# An antibody against the FHA domain of FhaA

The target is FhaA, a conserved FHA-domain protein from Mycobacteriales: MCPLALRARPSNDRLTPTKAVTGGYGSAGTSVTLQLDDGSGRTYQLREGSNIIGRGQDAQFRLPDTGVSRRHLEIRWDGQVALLADLNSTNGTTVNNAPVQEWQLADGDVIRLGHSEIIVRMH

The starting binder is an antibody Fv: VH: QVQLQESGAELVRPGASVKLSCKASGYTFTNSDINWVKQRPGQGLEWIGNISPYDGYTNYNQKFKDKATLTVDKSSNTAYIQLSSPTSEDSAVYYCTRDTIALDYWGQGTTLTVSA VL: DIQLTQSPALMSASPGEKVTMTCSASSSVYYMYWYQQKPRSSPKPWIYLTSKLASGVPARFSGSGSGTSYSLTISSMEAEDAATYYCQQARGTLYTFGGGTKLELK

Co-folded model of the target and the binder:
């Protein structure tokens, strides 16, 4: 069963194919920022490639939440598509209140893991 | 340009451990997982497992967990698969492939022949 | 552990014919990926995230599906489309390939 009702959509019409493209788009300015919704103001801007979110020391966006696995989820970013994958976490991942294992993110998506909430900002 | 260069063909005897390599270039090696895929002659694709070059974390297909060991060397941008106690059923082409949104770049494949 | 069953295993089509092949999953998945492989060549990414075409893939190809049922369609067969097509899923941390559909030019 696919959580189609909660699937996020990209905010622009231009999509980059998955082949590795050495040339960028002349209008490529899209960025994706994760905003931790706990009053701290913490943010994390996705880097190209793999971005690990979790409680462990090696996570790119580290959350001090005991309900979050050491490597909880990954967001892969190629400049146009942000693909979330749950890394077989203990407590799972939801996007917009729907359980997910793999999901294409869109602006305004709300990711929940453990007791933490992350708001996706795509500019 | 992205390239995955695999090691050359191998001919081994049963039981002689073998290690195949996959050298990456044209992108930041630590930013994307490397997957290994097996294809026996005239057969389909089998996923063996993957490894993160960032932290060395691995996932294995249960079928291969006692057969294959995946490692990386960040200093040489090289991924490895080691096959323990090879048998004739391990004779196949072994591909390494880069995982971004999909398996987007593939090595040329390494042919392993296990003969008695 | 999710198994993917591709149907048919072997099919033929004449130039200009519509081609549809299917990939069935043993339990629900979120996205399907497709790869094209020609003899003596490495697989190439073809369709990702169920319906998006990889770079260089002709517009006559399309992908669709949800849940346990997915398909790859060629609107009008061309000689160069003769190949084996594999579906692949990545639910959780474990990947699975289908057994392949070999498409031959009639």

The site spans target strands carrying Ser50, Glu74, Arg76, Leu83, Glu102 and Gln104, and loops carrying Glu48, Arg71, Asp78, Val81 and Gln101. Binder residues are marked VH or VL and numbered sequentially along each chain; unmarked residues belong to the target.

All structures and outcomes here come from computational predictions assessed at the interface, not from measurement. Each design is built on, and compared with, the baseline, meaning the best design so far.

## CDR-H2 and the surrounding loops

Problem: Which way does predicted affinity move with VH Ser52Tyr?

Solution: Sharply downward. The serine only grazes target Arg71, and with tyrosine no reliable binding pose emerges. The ring may be hard to accommodate in these surroundings.

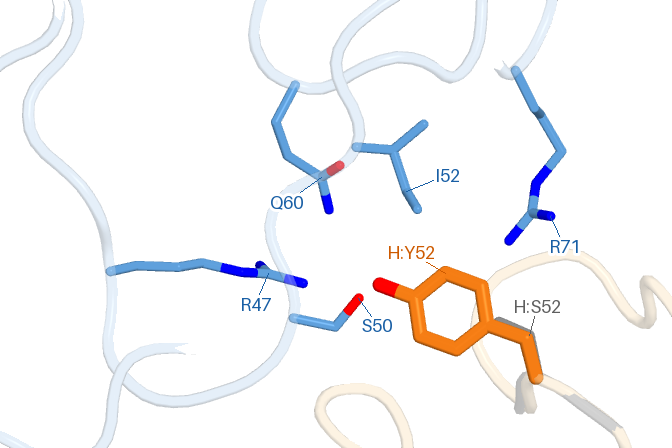
VH Ser52Tyr overlaid on the baseline pose near target Ser50, Ile52 and Arg71, with the old side chain gray, the new one orange and target residues blue. Only one of the repeated predictions is pictured each time, with dashes for its possible hydrogen bonds; the text counts only contacts that most of the models share.

Problem: Consider VH Ser52Leu and Ile101Lys with VL Tyr30Asn and Ala90Leu. Do they raise, lower or preserve predicted binding?

Solution: They lower it greatly, leaving no dependable pose. VH Ile101 rests against target Arg76, Asp78, Val81 and Leu83, a partly greasy patch that may suit lysine poorly. VL Tyr30 also gives up the ring that lies against Val100 and Gln101, so no single swap can be blamed.

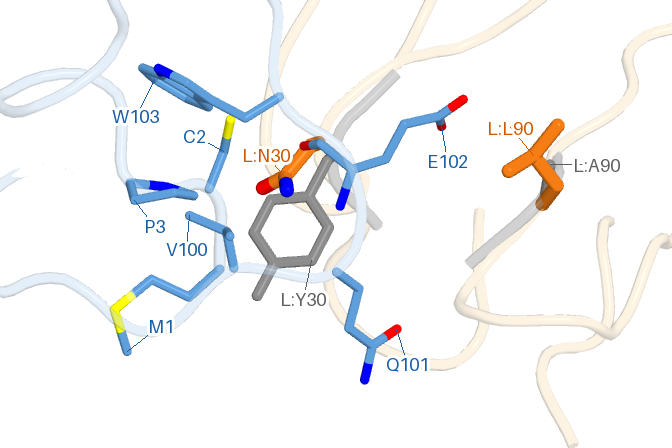
VL Tyr30Asn and Ala90Leu overlaid on the baseline pose near target Val100, Gln101 and Glu102.

Problem: Do VH Tyr54Arg, Ile101Gln and Tyr105Trp with VL Gly92Ser sacrifice predicted binding strength?

Solution: Yes, a great deal, and the model cannot place the binder with confidence. VH position 101 again turns polar, while VH Tyr54 loses the side chain that touches target Asp58 and Gln60 and hydrogen-bonds to the Asp58 backbone. Either could matter; the other two positions have little or no contact.

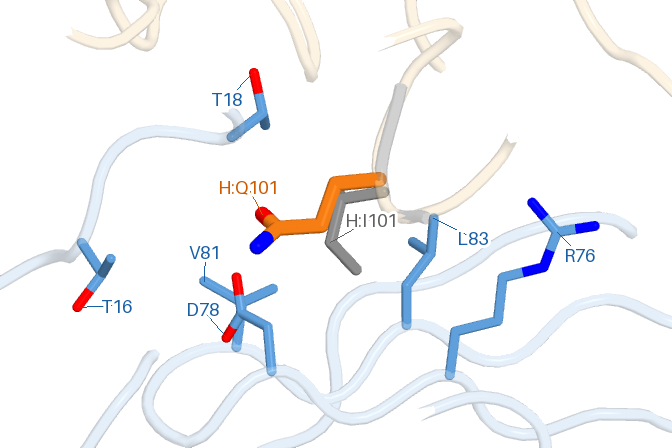
VH Ile101Gln overlaid on the baseline pose among target Arg76, Asp78, Val81 and Leu83.

## CDR-L1 and the heavy-chain loops

Problem: Does VL Tyr30Lys make this a weaker binder in the prediction?

Solution: No, a much stronger one, and it becomes the baseline. The pose shifts, and contact moves from target Val100 and Gln101 to Glu102. A positive, flexible side chain plausibly suits this acidic neighbour, although no salt bridge appears.

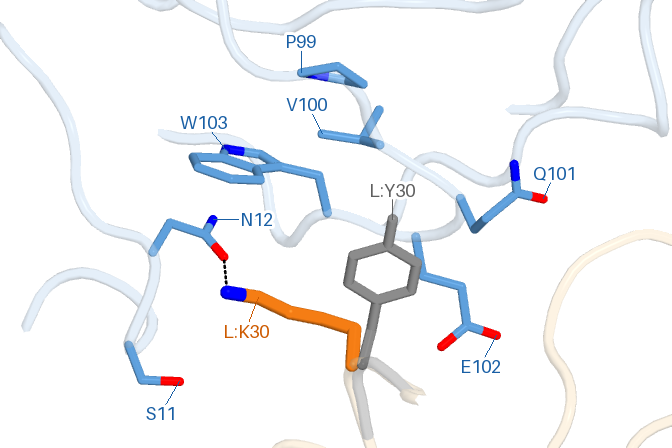
VL Tyr30Lys beside target Val100, Gln101 and Glu102.

Problem: Would you expect VH Thr100Arg to destabilise the complex?

Solution: Yes, the complex is predicted to be far less stable, with no convincing pose. The threonine hydrogen-bonds to target Arg76 through its backbone, which arginine could also do, so that contact does not explain the loss.

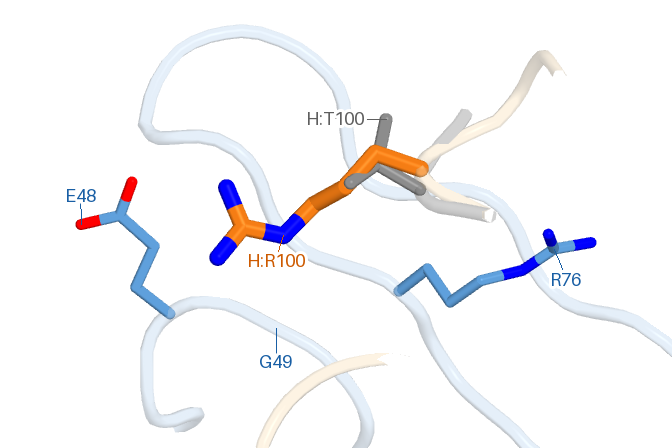
VH Thr100Arg overlaid on the baseline pose near target Glu48, Gly49 and Arg76.

Problem: If VH Ser52Tyr were made on the baseline carrying VL Lys30, would it lose grip on the target?

Solution: Yes, its modelled grip loosens greatly. In place of the serine's faint touch on Arg71, tyrosine meets target Arg55 and Arg70 and hydrogen-bonds to the Arg70 backbone. But the pose shifts, and VH Tyr54 loses its Asp58 hydrogen bond and Gln60 contact, apparently a poor trade.

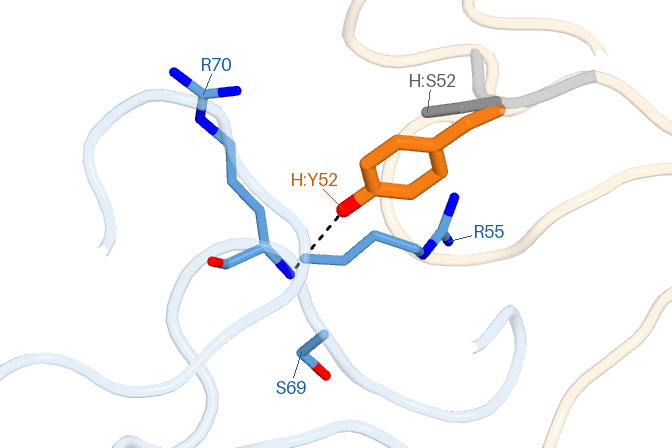
VH Ser52Tyr near target Arg55, Ser69 and Arg70, with the old binder overlaid on the new pose.

## The light-chain loops

Problem: Which way does predicted affinity move with VL Arg91Gln?

Solution: Steeply downward. Both side chains lie against target Gln101, so the contacts offer no explanation. Losing a positive charge near Glu102 is one possibility.

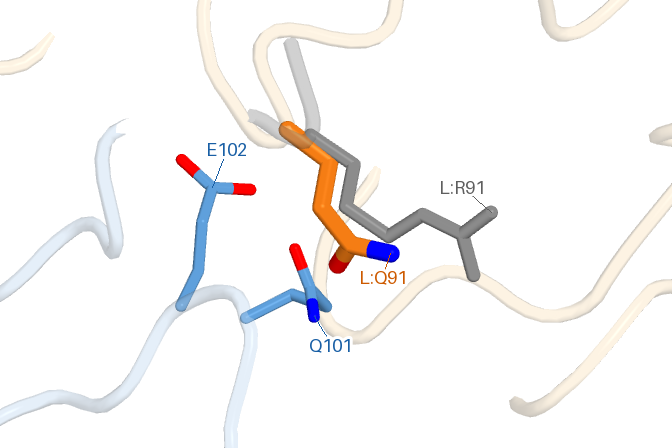
VL Arg91Gln beside target Gln101 and Glu102.

Problem: Consider VL Tyr31Arg, Leu49Gly, Gly92Asn and Thr93Val. Do they raise, lower or preserve predicted binding?

Solution: They lower it severely, and no trustworthy pose remains. VL Tyr31 covers target Leu83, Glu102 and Gln104 and hydrogen-bonds to Asn12 and the Gln104 backbone. VL Leu49 also touches Leu83 and Gln104, and VL Thr93 touches Leu87. Stripping the ring and the leucine probably uncovers Leu83, but the swaps cannot be separated.

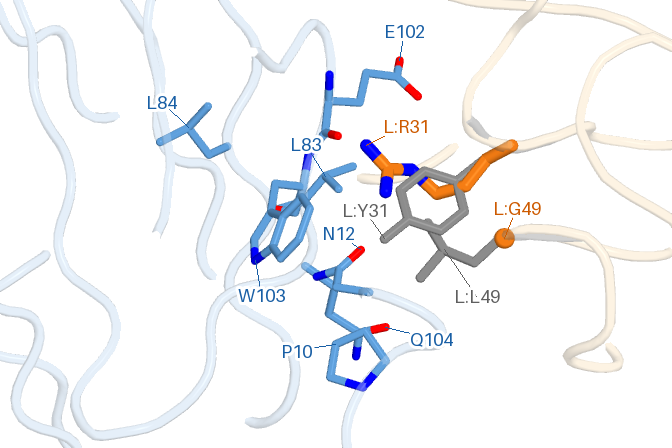
VL Tyr31Arg and Leu49Gly overlaid on the baseline pose near target Leu83, Glu102 and Gln104.

## Around target Arg76 and Leu83

Problem: Do VH Asp33Pro and Thr100Arg with VL Val29Leu and Tyr95Arg sacrifice predicted binding strength?

Solution: No, strength improves, and all four swaps enter the baseline. VH Pro33 touches target Ser50 and removes a negative charge beside Glu74. VH Arg100 keeps the backbone bond to Arg76, reaches Gly49 and forms a salt bridge with Glu48. VL Leu29 makes no steady contact, and VL Arg95 sits near the like-charged Arg76. As the pose shifts, VL Arg91 gains Glu102 and VH Tyr54 loses Asp58.

No swap earns the credit alone. Since VH Thr100Arg fares badly by itself, any benefit from it seems to depend on its companions.

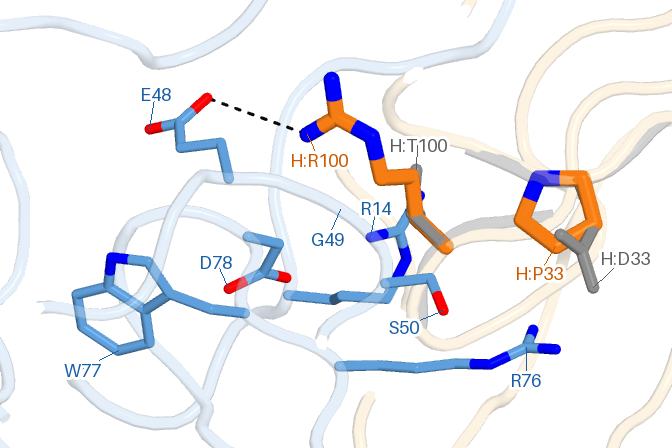
VH Thr100Arg and Asp33Pro near target Glu48, Ser50 and Arg76, with the old binder overlaid on the new pose.

Problem: Do VH Tyr57Arg and Ile101Leu with VL Tyr33His and Leu49Phe make this a weaker binder in the prediction?

Solution: Yes, far weaker, without a credible pose. VH Tyr57 lies against target Arg71, which could repel an arginine. VH Ile101 and VL Leu49 both contact Val81 and Leu83, and their replacements stay hydrophobic but change shape. Charge, fit or both may be responsible.

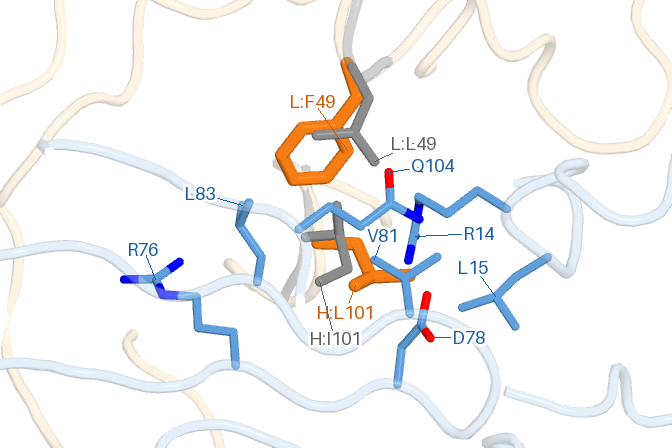
VH Ile101Leu and VL Leu49Phe overlaid on the baseline pose near target Val81 and Leu83.

Problem: Would you expect VH Asp99Glu to destabilise the complex?

Solution: No, the complex is predicted to be more stable, and this becomes the baseline. Glutamate keeps the salt bridge to target Arg76, though not the aspartate's close packing. The pose shifts and VH Ile101 gains a backbone hydrogen bond to Arg76, so the extra methylene may let the loop settle better.

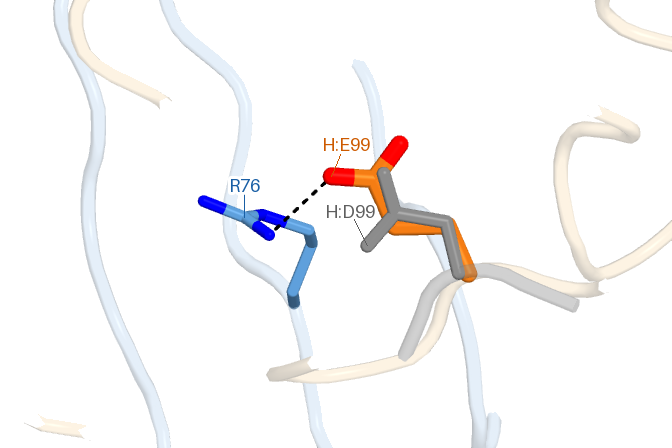
VH Asp99Glu beside target Arg76.

Problem: If the VL Leu49Asp variant were made, would it lose grip on the target?

Solution: Yes, its modelled grip loosens drastically. Leucine contacts target Val81, Leu83 and Gln104, whereas aspartate pairs with Arg112 in a different pose altogether. The largely nonpolar patch probably tolerates an acid poorly.

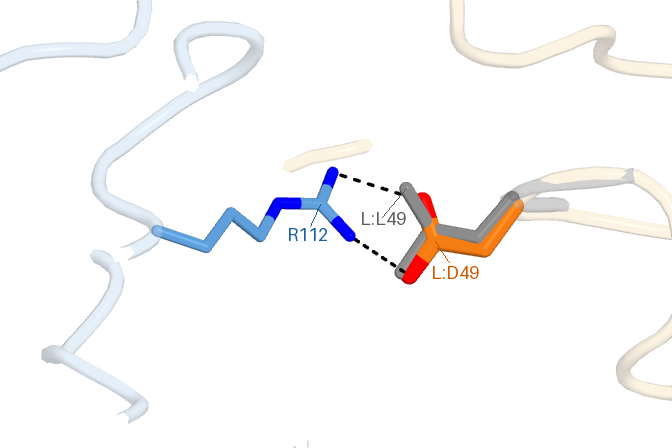
VL Leu49Asp beside target Arg112, with the old binder overlaid on the new pose.

Problem: Which way does predicted affinity move with VL Arg95Asp?

Solution: Downward. The like-charge pairing with target Arg76 disappears, but aspartate makes no steady contact. In the shifted pose, VH Glu99 approaches acidic Glu74, and three interactions go: VH Tyr54 with Arg47, VL Arg91 with Glu102, and the VL Thr93 hydrogen bond to Asn88. These changes seem to outweigh any relief.

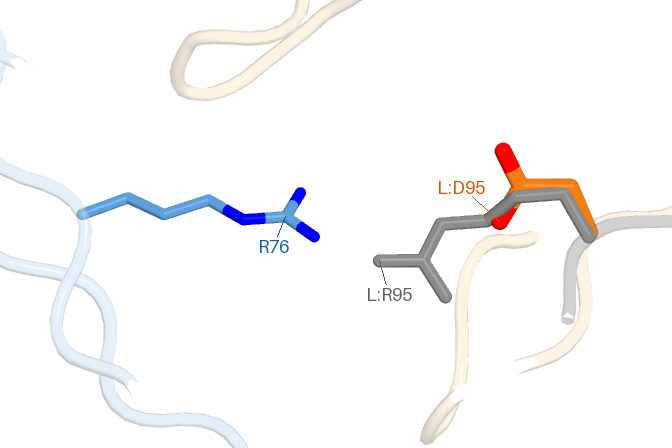
VL Arg95Asp near target Arg76.

Problem: Consider VL Tyr33Trp. Does it raise, lower or preserve predicted binding?

Solution: It roughly preserves it, and the baseline stays. The larger ring settles against target Leu83, which tyrosine only brushes. VL Lys30 and Tyr31 gain Trp103, and VL Lys30 adds a backbone hydrogen bond to Glu102. However, VL Leu49 loses Val81 and Gln104, so the changes appear to cancel.

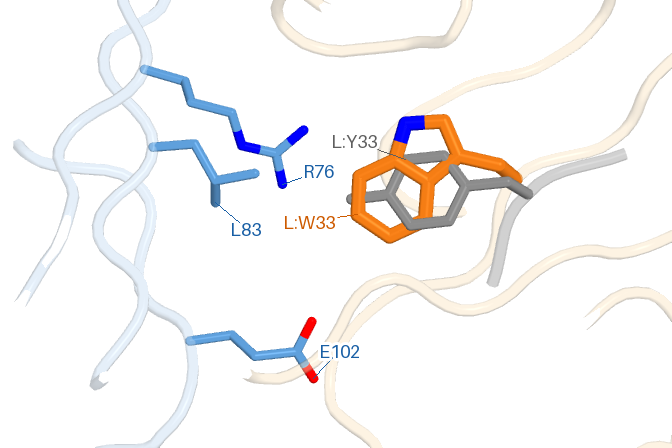
VL Tyr33Trp near target Arg76, Leu83 and Glu102.

## The VL framework and CDR-H2

Problem: Does VL Tyr48Lys sacrifice predicted binding strength?

Solution: No, strength is about the same, and the swap is not kept. This framework tyrosine has no steady contact, while lysine forms a salt bridge with target Asp78 as the pose shifts. Such a pair may barely repay the cost of displacing water.

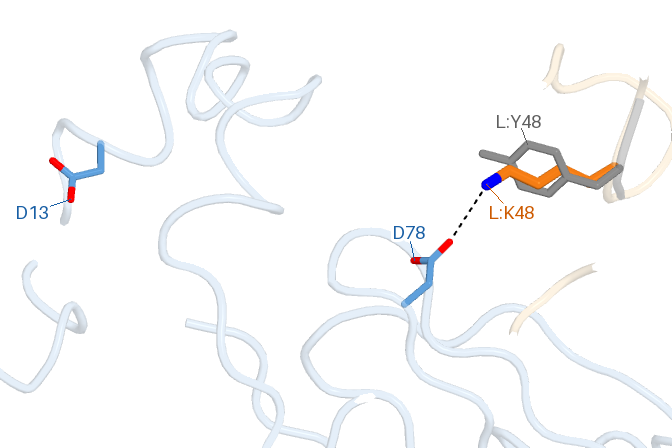
VL Tyr48Lys near target Asp13 and Asp78.

Problem: Does VH Ser52Tyr, on the baseline now carrying VH Pro33 and Glu99, make this a weaker binder in the prediction?

Solution: No, a stronger one, and it is kept. The serine has no steady contact here, but tyrosine lies against target Ser50 and Glu74 and hydrogen-bonds to Glu74. The pose shifts, costing VH Pro33 its Ser50 contact and VH Tyr54 its contacts with Arg47 and Gln60. Given the two earlier losses with this swap, the intervening changes probably give the ring access to Glu74.

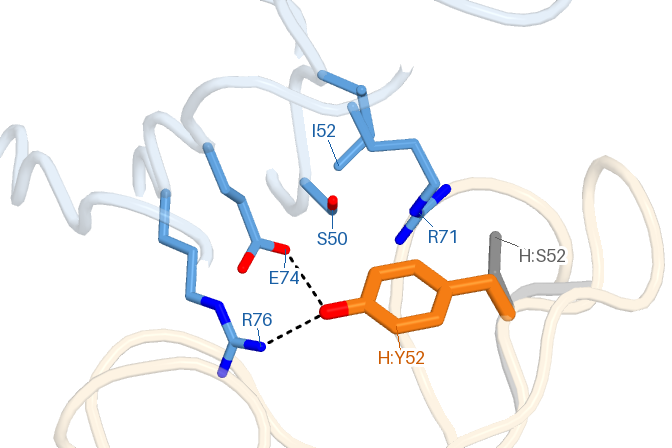
VH Ser52Tyr near target Ser50, Glu74 and Arg76.

## The whole interface

The best design carries VH Asp33Pro, Ser52Tyr, Asp99Glu and Thr100Arg with VL Val29Leu, Tyr30Lys and Tyr95Arg. It is predicted to bind far better than the start, with a confidently modelled interface.

Its sequence is: VH: QVQLQESGAELVRPGASVKLSCKASGYTFTNSPINWVKQRPGQGLEWIGNIYPYDGYTNYNQKFKDKATLTVDKSSNTAYIQLSSPTSEDSAVYYCTRERIALDYWGQGTTLTVSA VL: DIQLTQSPALMSASPGEKVTMTCSASSSLKYMYWYQQKPRSSPKPWIYLTSKLASGVPARFSGSGSGTSYSLTISSMEAEDAATYYCQQARGTLRTFGGGTKLELK

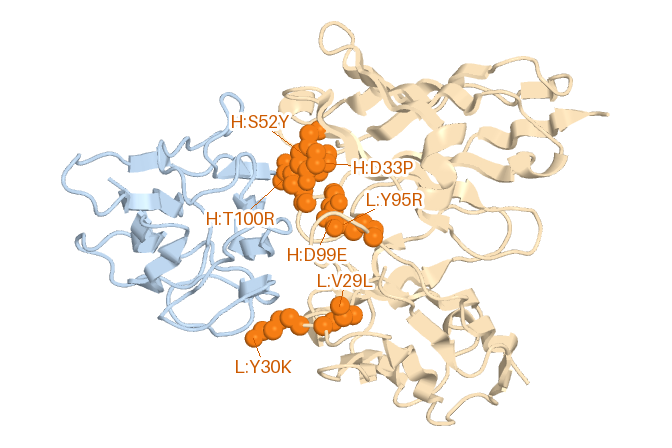
The final complex, with the target pale blue, the binder pale orange and side chains that differ from the start as orange spheres.

Around target Arg76, the predictions favor an acid at VH 99, with glutamate ahead of aspartate. Over Val81 and Leu83, they favor keeping hydrophobic VH Ile101 and VL Leu49 and aromatic VL Tyr31, although only VL Leu49 is tested alone. Near Glu102, they favor positive side chains, VL Lys30 and Arg91.

Other preferences depend on context. VH Tyr52 at Glu74 and VH Arg100 at Glu48 appear in improved designs only alongside other swaps. VH Asn31 holds the Arg47–Ser50 stretch through hydrogen bonds and VH Asp55 pairs with Arg71, but neither is varied.

The predictions argue against an acid at VL 49 or VL 95, glutamine at VL 91, and changing several established contacts at once. A new salt bridge or the removal of a like-charge pair is not enough by itself, because this target appears to reward side chains that fit the pose as a whole.